# Antibody Fv variants against a HicA-family toxin

The target was a bacterial addiction module toxin of the HicA family: MTYTELTRKLRALGCEFMRPSRGSHEIWHNPRVNKSAAIPHHSGDIPKGTLHVILKQLKISREQIEKA

The starting Fv, numbered sequentially along each chain, was: VH: QVQLQQSGPRLVRPSQTLSLTCAISGDSVSDIDDRWSWIRQSPSRGLEWLGRTYYVSKWYNDYAVSVKSRITVNPDTSRNQFTLQLNSVTPEDTALYYCARLDVGLDSPAFDYWGQGTLVTVSS VL: QSALTQPASVSGSPGQSITISCTGTSSDPDIITSITWYQQHPDKAPKVLLYYVSRRASGVSSRFSGSKSGNTASLTISGLQAEDQADYHCSSFLGGGRFVFGGGTKLTVL

Modelled complex:
């Protein structure tokens, strides 16, 4: 899953870009649970382990992201 | 061109409910990327964000802590508008009220379209 | 009180540069990195000048610039002109879908 695919799905689930962070990272926010995660913004697929951490931090299930 | 047109009474008595309407043209109140807010302005407190409504699979609200117990922001999809209700008002609620749009689909956390403003006085 | 503090007023003469500060009062160091600046003339709604501290909105003069240092964001207006006399507001995203504004700064052009 690329950055573009992930962030499109996150927006469909009500997450919002919050601010830039260090390096190529961006802070994205889930306002429904008041949780944030850093998302790397560079080309290519996001590693599966990194994606797992992002979704856990945002309190988004794999089922939710797959269906979005 | 997105335009926001406000309407509602300018004088409200203490303890009553302040109600304002924001009619939207050039956009949809149910657009998944839009966040629809009420913001007020007074000389003593400046600009103050009050709350928002938005649609992502269902309708959600977020409210400022200072007014959370008294505020409701509701969409009206059939009229393409959204409303503010602020209960139990006091003279401290006297302000110029704006509705505003924020588009989260853009790479910007900015309120880009505003209504014309409605000066609401809360007085006996 | 707001999580963002601005001076109540600043003044300058035509042709000078002035700076308006916006300081975070919370322990969140990230509140300053998403600062948006608005200009507001009398009887008008605010208009976006800058987002993400320093990125100019479309059509905004290069006389307006932004920076940050520590817990303070700054709006600088160079070559001050009479039409720059206005109120200036900073804002930021608080999390939980909420927003905050600074108290506003009245710029007087002398």

All structures and binding outcomes were computed predictions, untested by experiment.

## Heavy-chain valine 104 to threonine, light-chain glycine 95 to serine

Heavy-chain Val104 rested against target Glu16, and light-chain Gly95 grazed target His29 and Asn34. With both mutations, the Fv was predicted to be a far looser partner, and the starting design remained the template. No reliable binding arrangement emerged. Serine may have crowded the light-chain loop, although the pairing left the cause open.

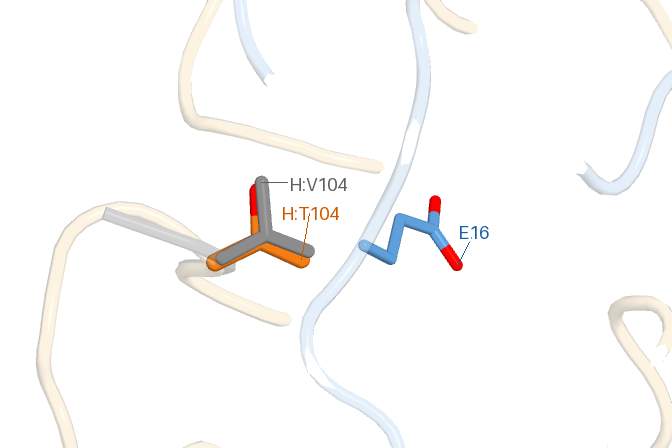
Heavy-chain valine 104 to threonine near target Glu16, overlaid on the earlier pose, with the old side chain gray, the new one orange and target residues blue. Only one of the repeated predictions is pictured each time, with dashes for its possible hydrogen bonds; a bond that most other predictions lack is treated as absent in the text.

## Heavy-chain arginine 52 to tyrosine, light-chain tyrosine 52 to methionine

Heavy-chain Arg52 formed a salt bridge with target Glu16, while light-chain Tyr52 lay against target Phe17 and Pro20. Incorporating both mutations hardly altered predicted affinity, and neither was kept. The Fv docked differently, with the methionine against target Arg19 and the new tyrosine making no stable contact. That shift may have offset the lost interactions.

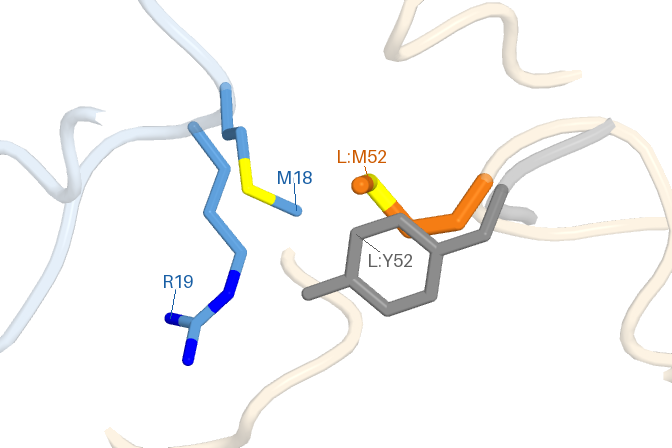
Light-chain tyrosine 52 to methionine near target Met18 and Arg19, overlaid on the new pose.

## Light-chain tyrosine 52 to leucine and glycine 96 to proline

Light-chain Tyr52 contacted target Phe17 and Pro20, and the light-chain Gly96 backbone hydrogen-bonded to target His29 and Asn34. This pair seemed to hurt modelled binding badly and was dropped. The Fv could not be placed reliably. Proline restricts the backbone and lacks an amide hydrogen, so it may have broken those bonds, though losing the aromatic ring could also have mattered.

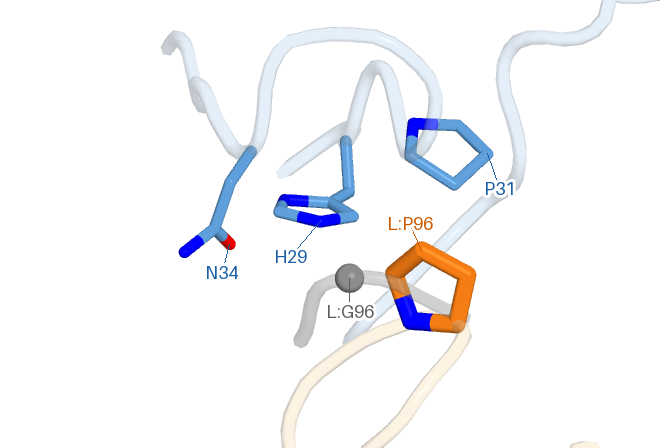
Light-chain glycine 96 to proline near target His29, Pro31 and Asn34, overlaid on the earlier pose.

## Heavy-chain tyrosine 60 to lysine

Heavy-chain Tyr60 leaned on target Arg32. With lysine there, the Fv was a much looser partner in the prediction, so the template stood. Its docking became uncertain. An aromatic ring suits arginine's flat, positive group, whereas lysine probably introduced repulsion.

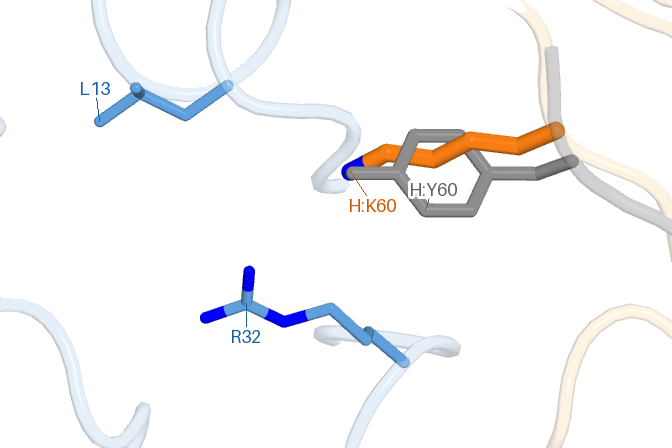
Heavy-chain tyrosine 60 to lysine, with target Leu13 and Arg32.

## Heavy-chain arginine 35 to asparagine and arginine 52 to alanine

Both arginines formed salt bridges with target Glu16. Replacing them sharply reduced predicted affinity, and the variant was discarded. No dependable complex was found, plausibly because two short, neutral side chains could not balance the glutamate's charge.

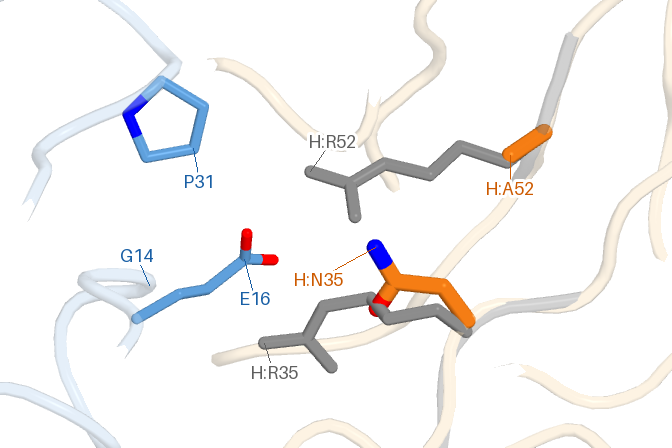
Heavy-chain arginine 35 to asparagine and arginine 52 to alanine near target Gly14, Glu16 and Pro31, overlaid on the earlier pose.

## Heavy-chain valine 56 to methionine

Heavy-chain Val56 sat against target Gly14. Methionine seemed to hurt computed binding severely, so valine stayed. The new contacts could not be resolved. Glycine lets a partner approach the backbone closely, which probably left too little room for a longer side chain.

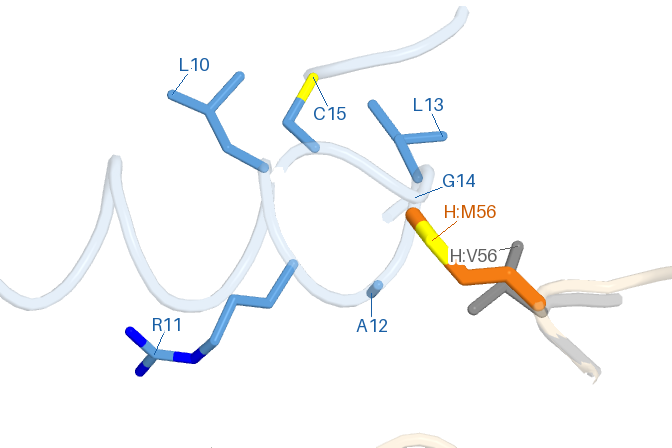
Heavy-chain valine 56 to methionine beside target Leu10 through Cys15, overlaid on the earlier pose.

## Heavy-chain arginine 52 to histidine, light-chain aspartate 30 to glutamate

Salt bridges linked heavy-chain Arg52 to target Glu16 and light-chain Asp30 to target Arg19. The variant was modelled as a far looser partner and set aside. Its position on the target was unclear. Histidine is shorter than arginine and mostly neutral, while glutamate reaches farther than aspartate, so either bridge could have suffered.

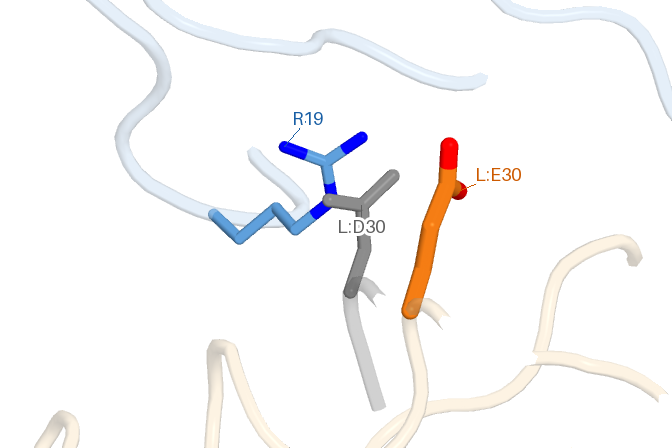
Light-chain aspartate 30 to glutamate near target Arg19, overlaid on the earlier pose.

## Light-chain proline 29 to valine and serine 34 to threonine

Light-chain Pro29 had no lasting target contact, and light-chain Ser34 only brushed target Met18 and Arg19. Incorporating both mutations boosted predicted affinity, and this variant became the template. The threonine settled against both target residues, light-chain Tyr52 gained a hydrogen bond to the target Met18 backbone, and the valine made no consistent contact. Threonine's extra methyl may have filled a gap, although removing proline could also have reshaped the loop.

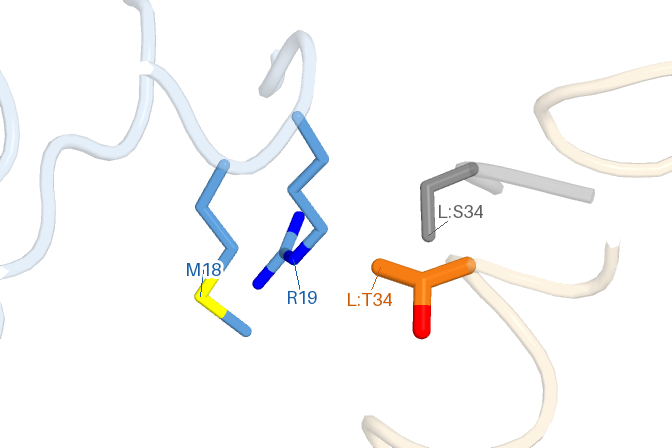
Light-chain serine 34 to threonine, with target Met18 and Arg19.

## Heavy-chain tyrosine 54 to phenylalanine, light-chain glycine 95 to leucine

Heavy-chain Tyr54 hydrogen-bonded to target Arg32, and light-chain Gly95 skimmed target His29 and Asn34. The pair seemed to hurt predicted binding greatly and was not kept. No trustworthy docking remained. The missing hydroxyl, leucine's bulk or both may have been responsible.

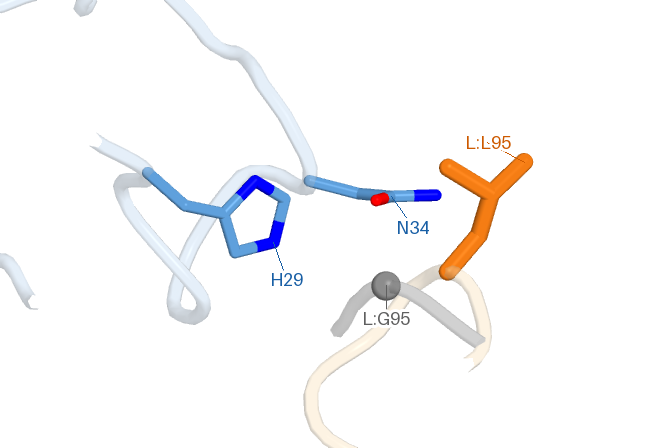
Light-chain glycine 95 to leucine near target His29 and Asn34, overlaid on the earlier pose.

## Heavy-chain aspartate 107 to leucine

Heavy-chain Asp107 made glancing contact with target Phe17. With leucine, the Fv was predicted to be an essentially unchanged partner, and the template stood. Leucine did nestle against the ring, so the contacts did not explain the lack of gain.

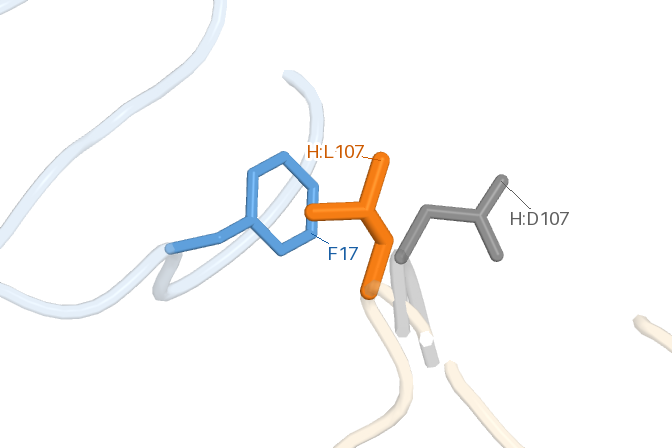
Heavy-chain aspartate 107 to leucine, with target Phe17.

## Heavy-chain tyrosine 60 to glutamate, light-chain glycine 97 to valine

Heavy-chain Tyr60 lay against target Arg32, and light-chain Gly97 grazed target His29 and Pro31. Incorporating both mutations greatly reduced computed affinity, and both were dropped. The binding geometry was left uncertain. Neither charge had worked at heavy-chain position 60, suggesting that the ring mattered, but valine may also have strained the glycine-rich loop.

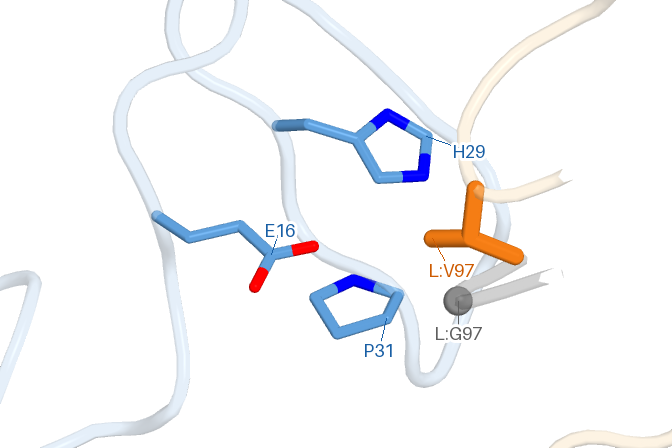
Light-chain glycine 97 to valine, with target Glu16, His29 and Pro31.

## Heavy-chain leucine 102 to arginine, light-chain threonine 33 to aspartate

Heavy-chain Leu102 made no stable target contact, while light-chain Thr33 hydrogen-bonded to target Arg19. The variant was predicted to be a far tighter partner and became the template. The arginine formed a salt bridge with target Glu16, the aspartate formed one with target Arg19, and light-chain Asp30 gained contact with target Met18. Matching both charges probably drove the gain, though each mutation's share was unknown.

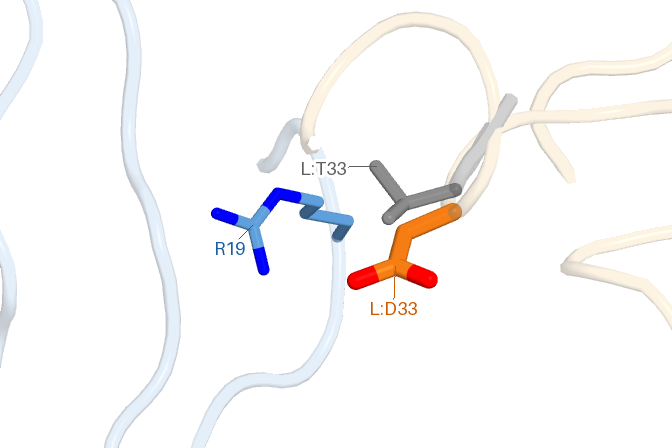
Light-chain threonine 33 to aspartate, with target Arg19.

## Light-chain glycine 96 to leucine and arginine 98 to asparagine

The light-chain Gly96 backbone hydrogen-bonded to target His29 and Asn34, whereas light-chain Arg98 had no regular target partner. Incorporating the pair steeply reduced predicted affinity, so the template stayed. No credible placement emerged. As with proline, replacing this glycine may have distorted the backbone, although an indirect role for the arginine remained possible.

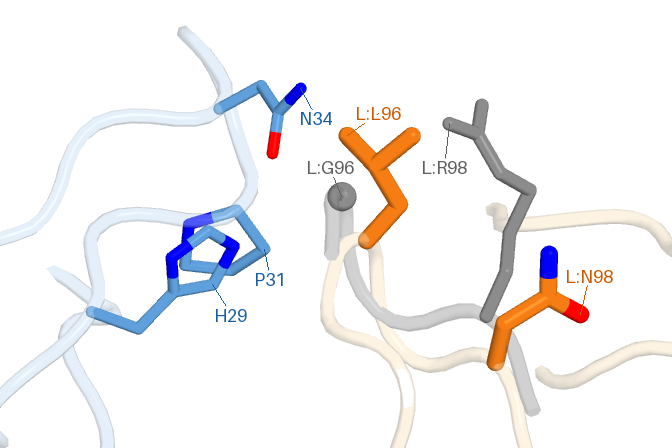
Light-chain glycine 96 to leucine and arginine 98 to asparagine, with target His29, Pro31 and Asn34.

## Heavy-chain arginine 102 to alanine and aspartate 107 to glycine

Heavy-chain Arg102 paired with target Glu16, and heavy-chain Asp107 brushed target Phe17. These mutations seemed to hurt modelled binding badly and were discarded. The salt bridge vanished, as did the contacts of heavy-chain Val104 with target Glu16 and light-chain Asp30 with target Met18. Heavy-chain Ser57 gained a hydrogen bond to the target Ala12 backbone. Losing arginine was the likelier cause, though glycine may also have loosened the loop.

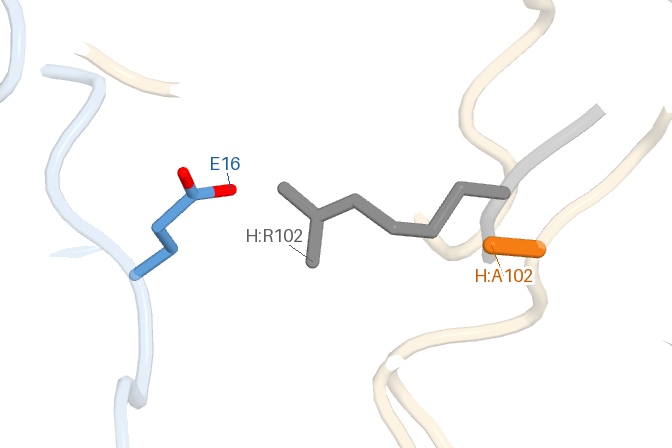
Heavy-chain arginine 102 to alanine, with target Glu16.

## Light-chain arginine 55 to glutamine

Light-chain Arg55 just reached target Pro20. With glutamine, the Fv was much the same partner in the prediction, and the mutation was not kept. The faint contact disappeared, suggesting that it had contributed little.

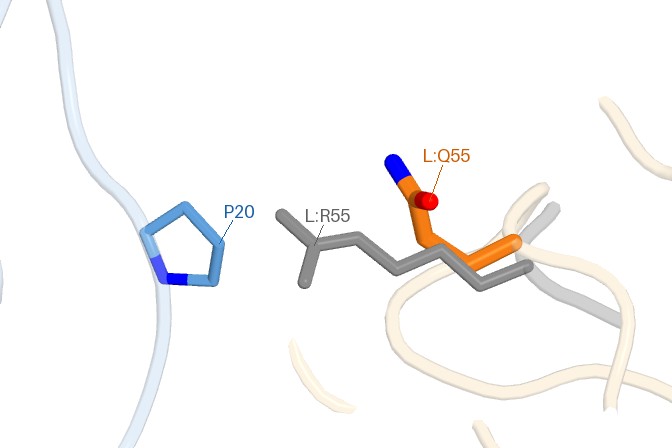
Light-chain arginine 55 to glutamine, with target Pro20.

## Heavy-chain tyrosine 54 to valine, light-chain valine 29 to tyrosine

Heavy-chain Tyr54 hydrogen-bonded to target Arg32, and light-chain Val29 by now grazed target Arg19. Incorporating both mutations reduced predicted affinity, so the template held. Neither new residue engaged the target consistently. The lost hydrogen bond was a plausible cause, consistent with the phenylalanine variant, but neither variant isolated it.

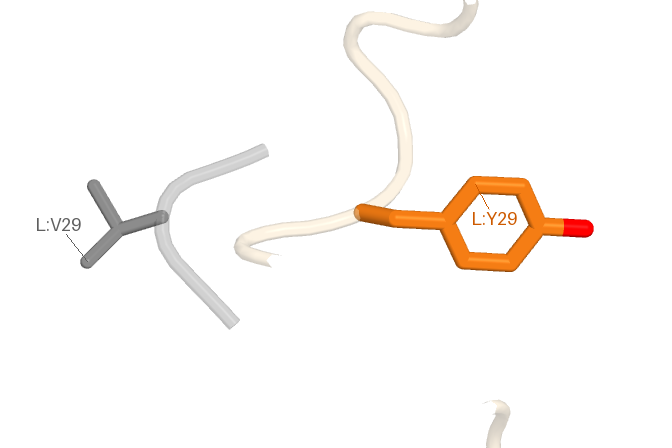
Light-chain valine 29 to tyrosine, overlaid on the new pose, with no target residue near enough to draw.

## Heavy-chain valine 104 to threonine

Heavy-chain Val104 rested against target Glu16. Threonine seemed to help predicted binding and was carried forward. It kept that contact and added a backbone hydrogen bond with target Arg11. A polar side chain of valine's shape may have suited these charged surroundings. This pointed to light-chain glycine 95 to serine as the first variant's problem, although the template had since changed.

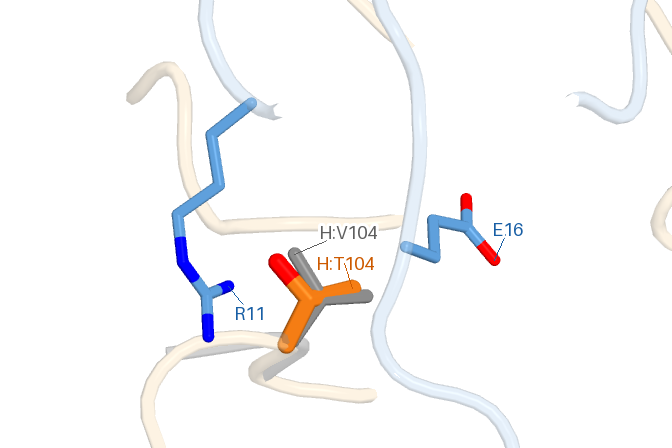
Heavy-chain valine 104 to threonine, with target Arg11 and Glu16.

## The resulting design

The last variant was the best overall, with far better predicted binding than the start and a confidently modelled interface. It carried the new residues Arg102 and Thr104 in the heavy chain, and Val29, Asp33 and Thr34 in the light chain.

Its sequence was: VH: QVQLQQSGPRLVRPSQTLSLTCAISGDSVSDIDDRWSWIRQSPSRGLEWLGRTYYVSKWYNDYAVSVKSRITVNPDTSRNQFTLQLNSVTPEDTALYYCARRDTGLDSPAFDYWGQGTLVTVSS VL: QSALTQPASVSGSPGQSITISCTGTSSDVDIIDTITWYQQHPDKAPKVLLYYVSRRASGVSSRFSGSKSGNTASLTISGLQAEDQADYHCSSFLGGGRFVFGGGTKLTVL

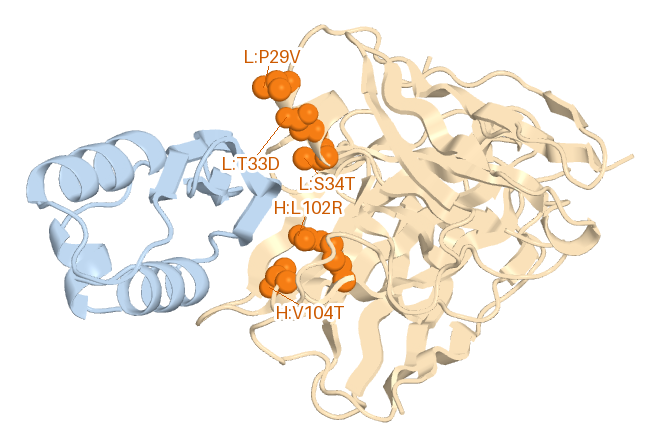
The final complex, with the target pale blue, the Fv pale orange and the mutated side chains as orange spheres.

## What the predictions favored

The predictions favored matching the target's charges: heavy-chain Arg35, Arg52 and Arg102 around target Glu16, and light-chain Asp30 and Asp33 at target Arg19. Target Arg32 was held by the heavy-chain Tyr60 ring, a hydrogen bond from heavy-chain Tyr54 and a salt bridge from heavy-chain Asp62.

Aromatic residues covered the neighboring surface, with light-chain Tyr52 along target Phe17 to Pro20 and light-chain Phe93 on target Met18 and His29. Compact, branched side chains suited heavy-chain positions 56 and 104 and light-chain position 34.

The predictions disfavored lysine at heavy-chain position 60, a long side chain like methionine opposite target Gly14, and generally the loss of arginines around target Glu16. They also favored leaving light-chain Gly95 to Gly97 intact, since every variant altering them fared far worse, though always alongside a second mutation.